Student: The target is a lipoate--protein ligase from a Candidatus Woesearchaeota archaeon, possibly just one domain of it: MNCIIHKVPNGKLLKVFLDVKEGRIDTIKITGDFFVHPEEAIEELEKHLCGVGIADIEQVVHAFFEQRDVEMVGLTEESLIQVLKDGSRT

The starting binder is an antibody Fv: VH: EVKLVESGGGLVKPGGSLKLSCAASGFIFDVYSMSWVRQTPEKRLEWVVSIDVDGGSAYLDSVKGRFTVSRDNARNILYLQMTSLRSEDTAMYFCARLTRVKSASNTNGNVWGAGTSVTVSS VL: DVLMTQTPLSLPVSLGDQASISCRSSQTLLHSNGKNHLDWFLQKPGQSPKLLIYKTSNRLSGVPDRFSGSGSGTDFTLKISRVEAEDLGVYYCFQFRDLIITFGGGTKLEIK

Structure prediction before any mutation:
Amino acid sequence: MNCIIHKVPNGKLLKVFLDVKEGRIDTIKITGDFFVHPEEAIEELEKHLCGVGIADIEQVVHAFFEQRDVEMVGLTEESLIQVLKDGSRT
Amino acid sequence: EVKLVESGGGLVKPGGSLKLSCAASGFIFDVYSMSWVRQTPEKRLEWVVSIDVDGGSAYLDSVKGRFTVSRDNARNILYLQMTSLRSEDTAMYFCARLTRVKSASNTNGNVWGAGTSVTVSS
Amino acid sequence: DVLMTQTPLSLPVSLGDQASISCRSSQTLLHSNGKNHLDWFLQKPGQSPKLLIYKTSNRLSGVPDRFSGSGSGTDFTLKISRVEAEDLGVYYCFQFRDLIITFGGGTKLEIK
């Protein structure tokens, strides 16, 4: 299991735990000291990312947030996408 | 290159049935909620139904029990089964991917098909 | 159910005029995130609707700054500071809550 720790520019600490199998996300956990409302949104995003191919991560994350009324403080969609793409490659 | 193409419209008598299809391409279909929206002859837009990624759906009250939305994620097709059609169902029916835009830099935007015409007339 | 009422239904203008379109909802569009979720679309003749303004006042990339949105709660306004020929068409206000979407009745912006 890979762990990527990233300090979001002007934000909070982001920790992503990730296993990739056959070019697809197998397991994922997104944690950190950022705030998310509703609180359940990150766990739901984790479920939506399971089985997703590395090339599709950006579209899946965008689709998730475009369809939900989620507020994040200390974290942005762009930072999250970048960490997921970086973590899934190296 | 994101594309939605509707088909299956036509002329039908009151009480009749019609099934609309929407072929989607250029995006990952199964991670988006999809909607049917109709435009009446008076040029009013009216949301008809949406279906989420897990198959949950919500309908305009006046079509509940008469219309059924479904999706085939393997083929990237959205369907609308219409029954017990009434003259007020006459409209151009659009397949749409409608999203909550959160920033000016949103690259996926809202996407609409060109529509398929449904006429309910005796 | 959220009802959306637009006024006027028809708005004849001369090019260069200011235009103002009102949208009123039957329920507040203020969400728990403190923002009013009211969007504006433009449908030009022969085209599909295109989003202009999201969450009351935020212009989408590529939308000219002559477009501005304002309002809160149940009362919202779209203004066009100097109407150009490319702005003609039908404007809709729009709300999206859960899976339920409601459109205003539309306002046709047209030349006198």

Where do they meet?

Tutor: Along the target's helical stretch from D56 to Q67 and the loop that follows. Heavy chain (HC) CDR-H1 lies against D56, Q59, A63 and Q67, CDR-H3 meets F65, E66 and R68, and light chain (LC) CDR-L1 reaches D69. Numbering runs sequentially along each chain. All structures and binding effects here are computed, not measured.

Student: Call the best design so far the template. How does HC T99->K compare with it?

Tutor: T99, in CDR-H3, packs against the target's E66. The mutant probably matches the template, so we keep threonine. Lysine rests on E66 too but forms no salt bridge, and LC N33 loses its hydrogen bond to D69.

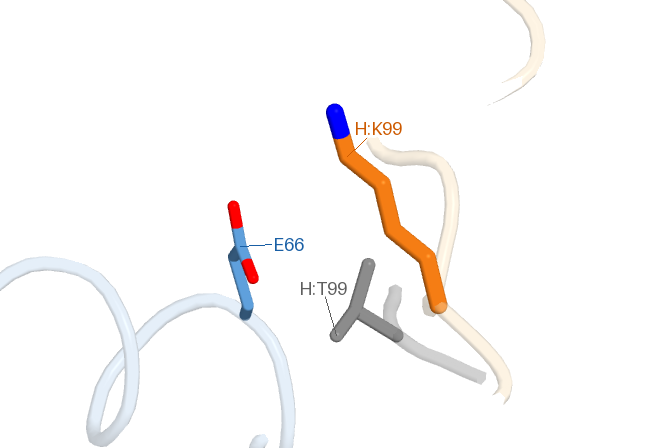
HC T99->K beside E66, with the old side chain gray, the new one orange and the target blue. The close-ups each come from a single predicted structure, whose polar contacts are dashed; the discussion ignores those that don't recur across predictions.

Student: What does HC R100->L do to the interaction?

Tutor: R100 makes a backbone-to-backbone hydrogen bond with E66. The substitution is predicted to tighten the interaction, and this becomes the template. Leucine packs on E66, its backbone bonds to H62, and the pose shifts. HC Y32, D54 and T99 gain hydrogen bonds to Q59, H48 and Q67 respectively, while HC I28, S33 and K102 each lose one. A compact nonpolar side chain may settle here more easily than a long charged one.

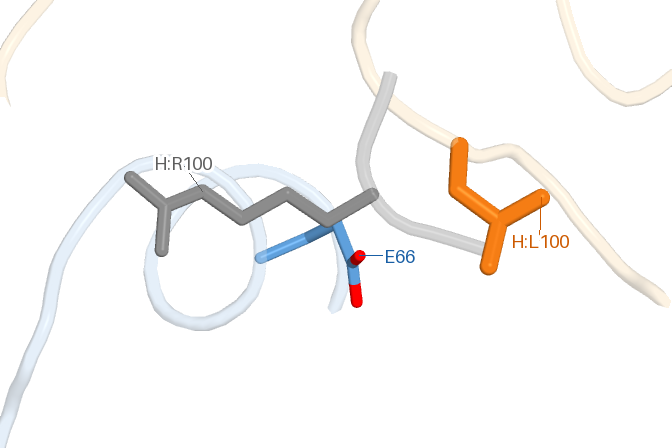
HC R100->L near E66, with the old binder laid onto the new pose.

Student: Is LC H37->Y predicted to bind less well than the template?

Tutor: H37, in CDR-L1, has no steady contact in this template. No, the mutant is expected to bind about as well, and histidine stays. Tyrosine packs against D69 and hydrogen-bonds to it, but the pose shifts, trading bonds to Q59 and H48 for contacts with A63, E66 and Q67. The gains and losses may cancel.

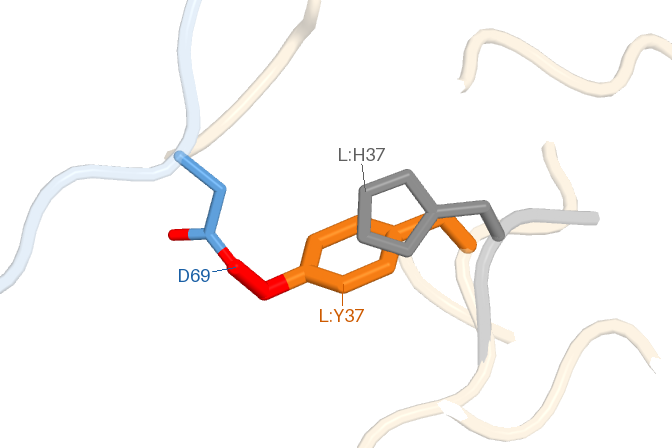
LC H37->Y near D69, with the old binder laid onto the new pose.

Student: Can you help me understand how HC N106->R affects recognition?

Tutor: N106, in CDR-H3, has no lasting hold on the target at this point. Predicted recognition improves, and R106 is carried forward. Arginine makes no steady contact either, but the pose moves: HC V31 packs on V60 and A63, HC Y32 switches its hydrogen bond from Q59 to E66, and the bond to H48 goes. Positive charge may suit this acidic surface, though the contacts don't establish why.

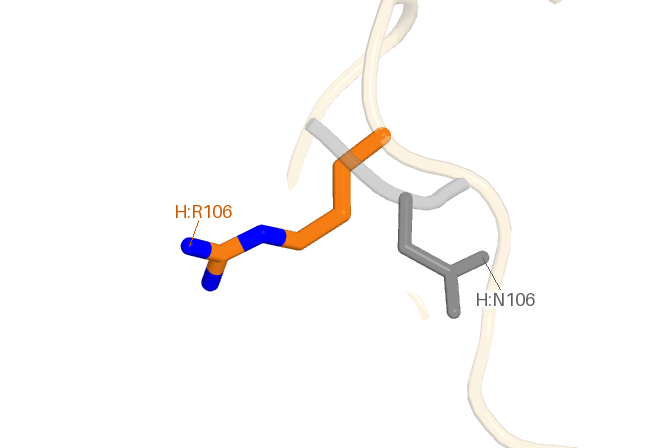
HC N106->R, with the old binder laid onto the new pose and no target residue close enough to draw.

Student: How does HC Y32->H measure up?

Tutor: Y32, in CDR-H1, packs on A63 and Q67 and hydrogen-bonds to E66. The mutant probably underperforms the template. Histidine keeps A63 but bonds to Q59 instead. New contacts elsewhere, including a salt bridge from HC R106 to E66, don't compensate. I infer that tyrosine's reach and hydroxyl suit the space between A63, E66 and Q67.

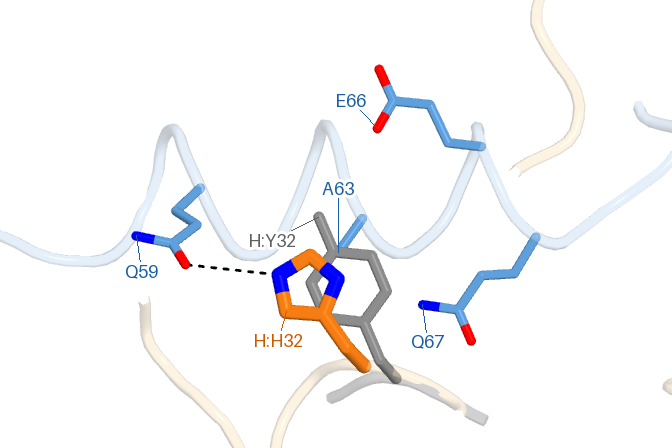
HC Y32->H among Q59, A63, E66 and Q67.

Student: What happens to the interaction with LC L99->Y?

Tutor: L99, in CDR-L3, lies against Q67 and R68. Nothing notable is predicted; the interaction holds and we keep leucine. Tyrosine finds no steady contact, and HC V31 comes off V60, which suggests those contacts contribute little.

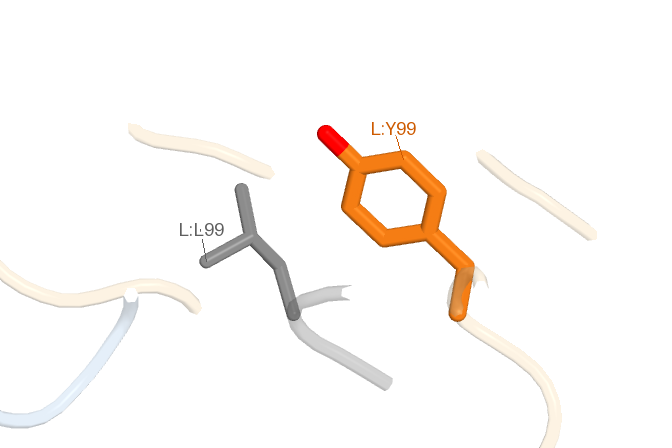
LC L99->Y, with the old binder laid onto the new pose and no target residue near enough to show.

Student: Would HC K102->A be expected to bind less well?

Tutor: K102, in CDR-H3, hydrogen-bonds to the backbone of F65. Yes, far less well in the prediction. Alanine makes no steady contact, the pose shifts, and HC Y32 leaves Q67. New bonds to Q67 and D69 don't rescue it. Carbonyls near the end of a helix often lack partners, so lysine's amine plausibly anchors the loop there.

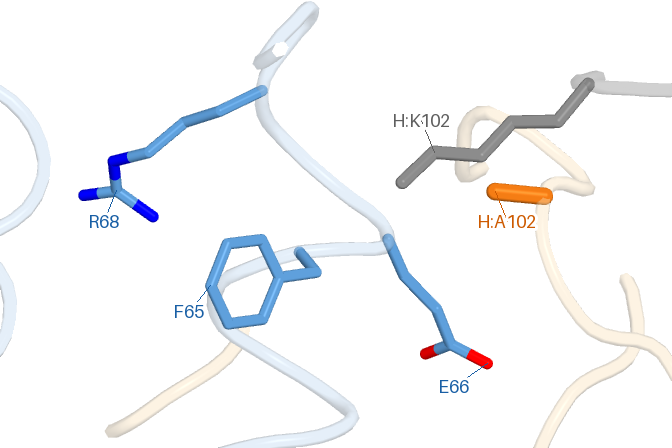
HC K102->A beside F65, E66 and R68.

Student: I wonder how HC I28->Y affects recognition.

Tutor: I28, in CDR-H1, rests on D56 and Q59. Predicted recognition suffers. Tyrosine touches the same pair, while HC V31 loses V60. A bulky ring may sit less comfortably against this part of the helix.

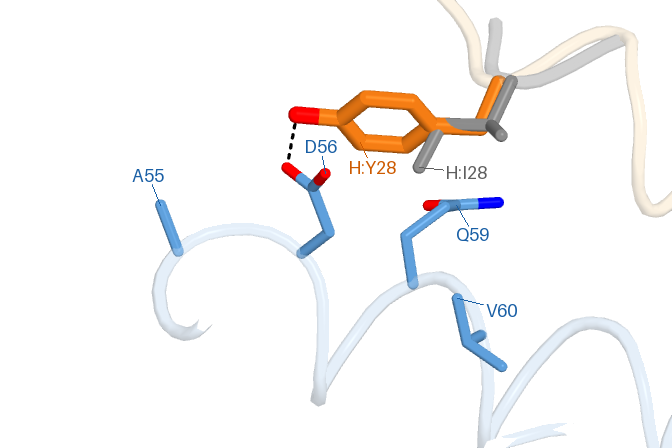
HC I28->Y near A55, D56, Q59 and V60.

Student: How does HC T99->V + HC L100->R + LC F96->E compare with the template?

Tutor: T99 packs on E66. L100 now pairs its backbone with E66's and packs on Q67, R68 and D69, while F96, in CDR-L3, touches Q67. This mutant probably falls short of the template. Valine keeps the E66 contact, arginine keeps the backbone bond and trades the packing for a salt bridge to D69, and glutamate makes no steady contact. Lost packing could be responsible, consistent with leucine's earlier advantage, but the three effects can't be separated.

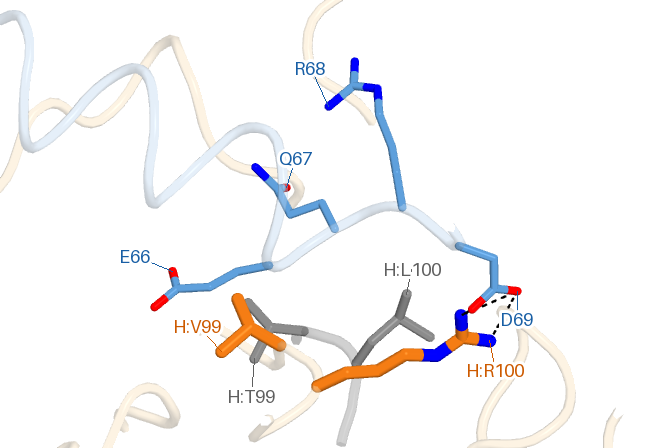
HC L100->R and HC T99->V beside E66, Q67, R68 and D69.

Student: What does HC F27->D + HC T99->F + HC L100->S do?

Tutor: F27, in CDR-H1, only grazes Q59; T99 sits on E66, and L100 spans E66 to D69. The predicted interaction loosens greatly, and no reliable binding arrangement emerges. Serine offers little packing surface, phenylalanine could crowd E66, and aspartate could unsettle CDR-H1, but none can be singled out.

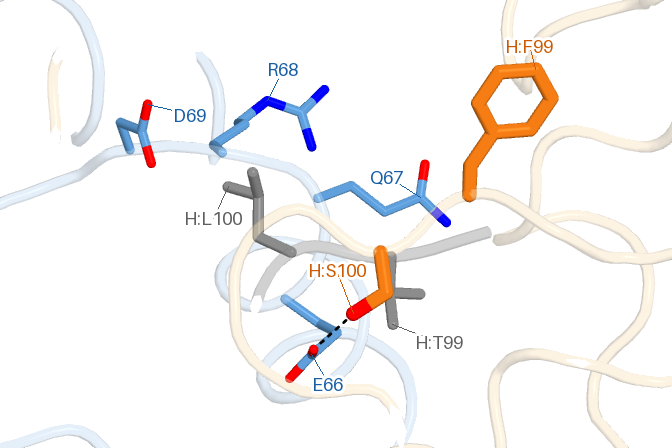
HC L100->S and HC T99->F with E66, Q67, R68 and D69.

Student: Is HC I28->F, at that contact with D56 and Q59, predicted to bind less well?

Tutor: Yes, it is expected to bind less well. Phenylalanine keeps both contacts and adds V60, and LC K55 gains a salt bridge to D69, so lost contacts aren't the explanation. With tyrosine also behind, this position seems to prefer isoleucine's smaller, branched shape to a ring.

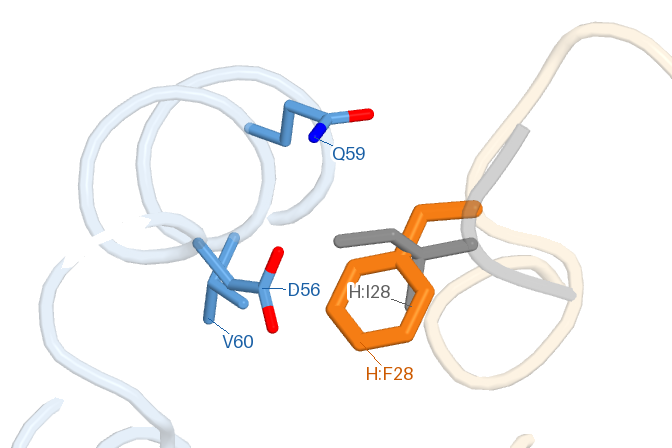
HC I28->F against D56, Q59 and V60.

Student: Can you explain the effect of LC L99->M on recognition?

Tutor: This replaces the leucine touching Q67 and R68. Predicted recognition looks essentially the same, and the template stands. Methionine makes no steady contact, HC V31 loses V60, and LC N33 loses D69. As with tyrosine, the position appears tolerant.

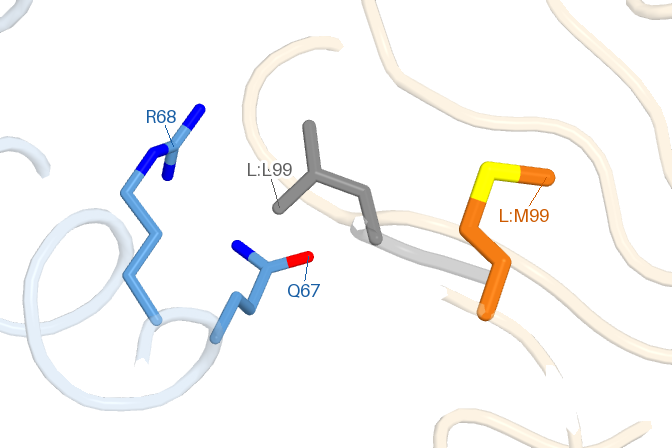
LC L99->M near Q67 and R68.

Student: How do you rate HC I28->T + HC Y32->E + HC S33->A?

Tutor: All are in CDR-H1: I28 packs on D56 and Q59, Y32 engages A63, E66 and Q67, and S33 bonds to Q67 through its backbone. The mutant probably underperforms the template by a wide margin, with no dependable placement on the target. Packing surface shrinks and a negative charge is introduced near E66. Either could hurt, but the substitutions aren't tested separately.

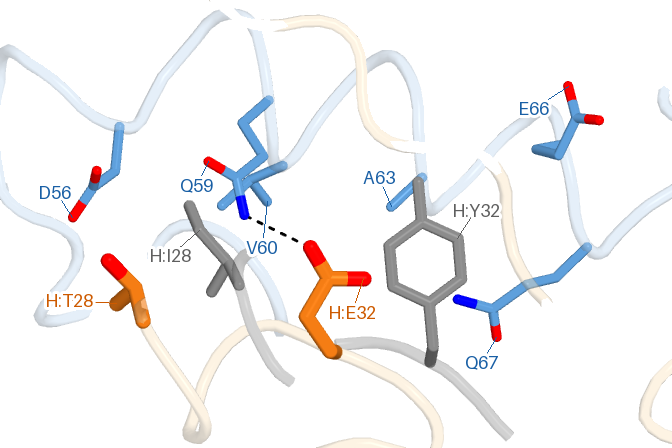
HC Y32->E and HC I28->T with D56, Q59, V60, A63, E66 and Q67.

Student: What does HC S33->N + HC T99->V + LC R97->L do to the interaction?

Tutor: S33 has that backbone bond to Q67, T99 packs on E66, and R97, in CDR-L3, has no steady contact. The interaction tightens in the prediction, and all three enter the template. Asparagine and valine keep the old contacts, leucine adds none, and HC V31 loses V60. The contacts don't explain the gain. Valine also appears in an earlier losing mutant, and no single substitution can take the credit.

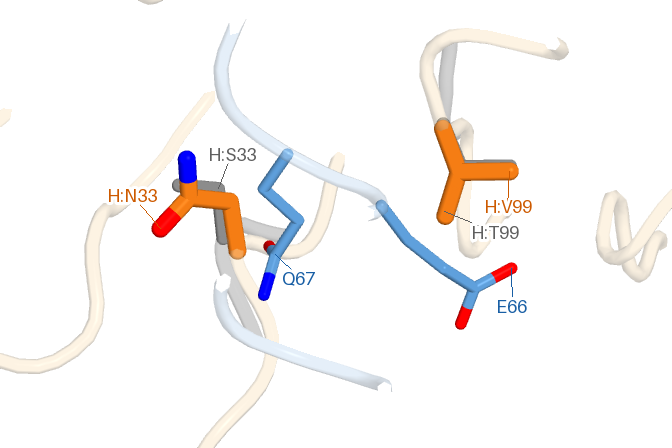
HC T99->V and HC S33->N beside E66 and Q67.

Student: Would HC Y32->E + HC L100->I + HC G109->A be expected to bind less well?

Tutor: Y32 packs on A63, E66 and Q67 and hydrogen-bonds to E66. L100 bonds to E66's backbone and packs on R68 and D69, and G109, in CDR-H3, just brushes E66. Yes, predicted binding is far weaker, and the model can't place the binder with confidence. Both mutants containing E32 end this way, which makes repulsion from E66 a suspect, though both carry other changes.

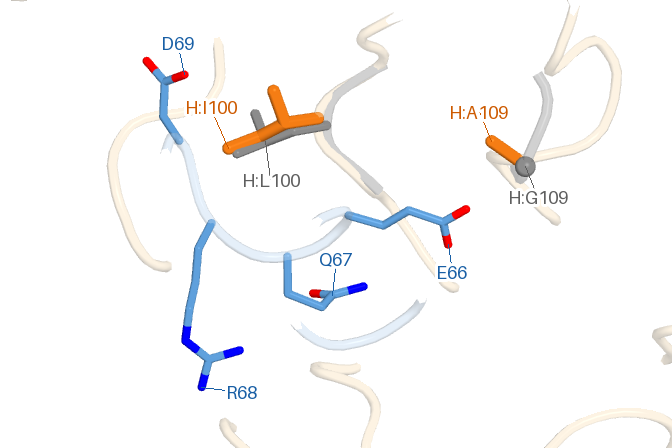
HC L100->I and HC G109->A with E66, Q67, R68 and D69.

Student: I wonder what HC Y32->W does for recognition.

Tutor: It replaces the tyrosine that covers A63, E66 and Q67 and bonds to E66. Predicted recognition suffers. Tryptophan keeps the packing and adds H62, and LC K55 forms a salt bridge to D69, but the hydrogen bond to E66 is gone. Histidine loses it too, suggesting that tyrosine's hydroxyl matters more than extra ring surface.

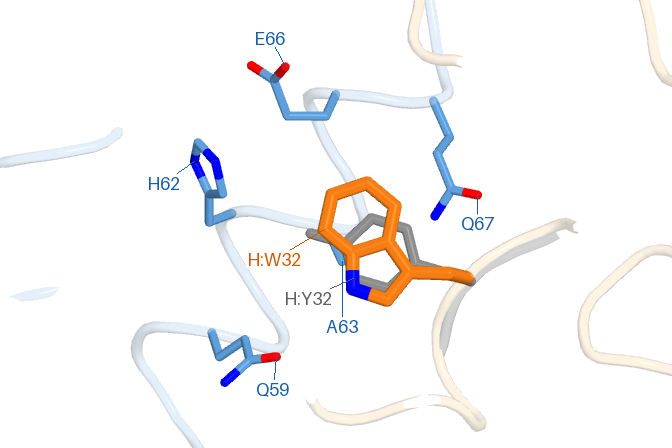
HC Y32->W among Q59, H62, A63, E66 and Q67.

Student: Which design is best overall?

Tutor: The one carrying HC S33->N + HC T99->V + HC R100->L + HC N106->R + LC R97->L: VH: EVKLVESGGGLVKPGGSLKLSCAASGFIFDVYNMSWVRQTPEKRLEWVVSIDVDGGSAYLDSVKGRFTVSRDNARNILYLQMTSLRSEDTAMYFCARLVLVKSASRTNGNVWGAGTSVTVSS VL: DVLMTQTPLSLPVSLGDQASISCRSSQTLLHSNGKNHLDWFLQKPGQSPKLLIYKTSNRLSGVPDRFSGSGSGTDFTLKISRVEAEDLGVYYCFQFLDLIITFGGGTKLEIK

It is predicted to bind far better than the start, with moderate confidence in the modelled interface.

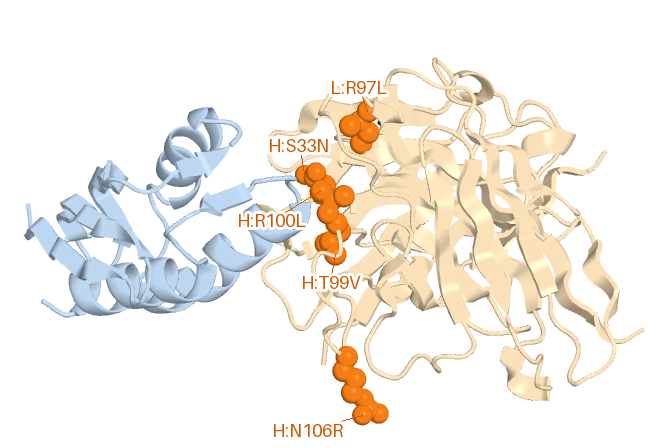
The whole final complex, with the target pale blue, the binder pale orange and side chains that differ from the start as orange spheres.

Student: So what does this target want from a binder?

Tutor: The predictions favor a grip on the end of the helix and the following loop. That means tyrosine at HC 32, packing on A63 and Q67 and bonding to E66; lysine at HC 102, reaching the backbone of F65 and R68; and leucine at HC 100, pairing with E66's backbone and lying on R68 and D69. Isoleucine suits HC 28, against D56 and Q59. Arginine helps at HC 106 without a steady contact, while HC N33, HC V99 and LC L97 are supported only as a set.

At the edge, LC H37 bonds to D69 and LC K35 forms a salt bridge with E71, though LC 37 also accepts tyrosine, and LC 99 is similarly forgiving. Avoid aromatic rings at HC 28, replacing HC Y32, especially with an acid, and trimming HC K102. Don't rely on an added salt bridge either: several mutants gain one and still have weaker predicted binding.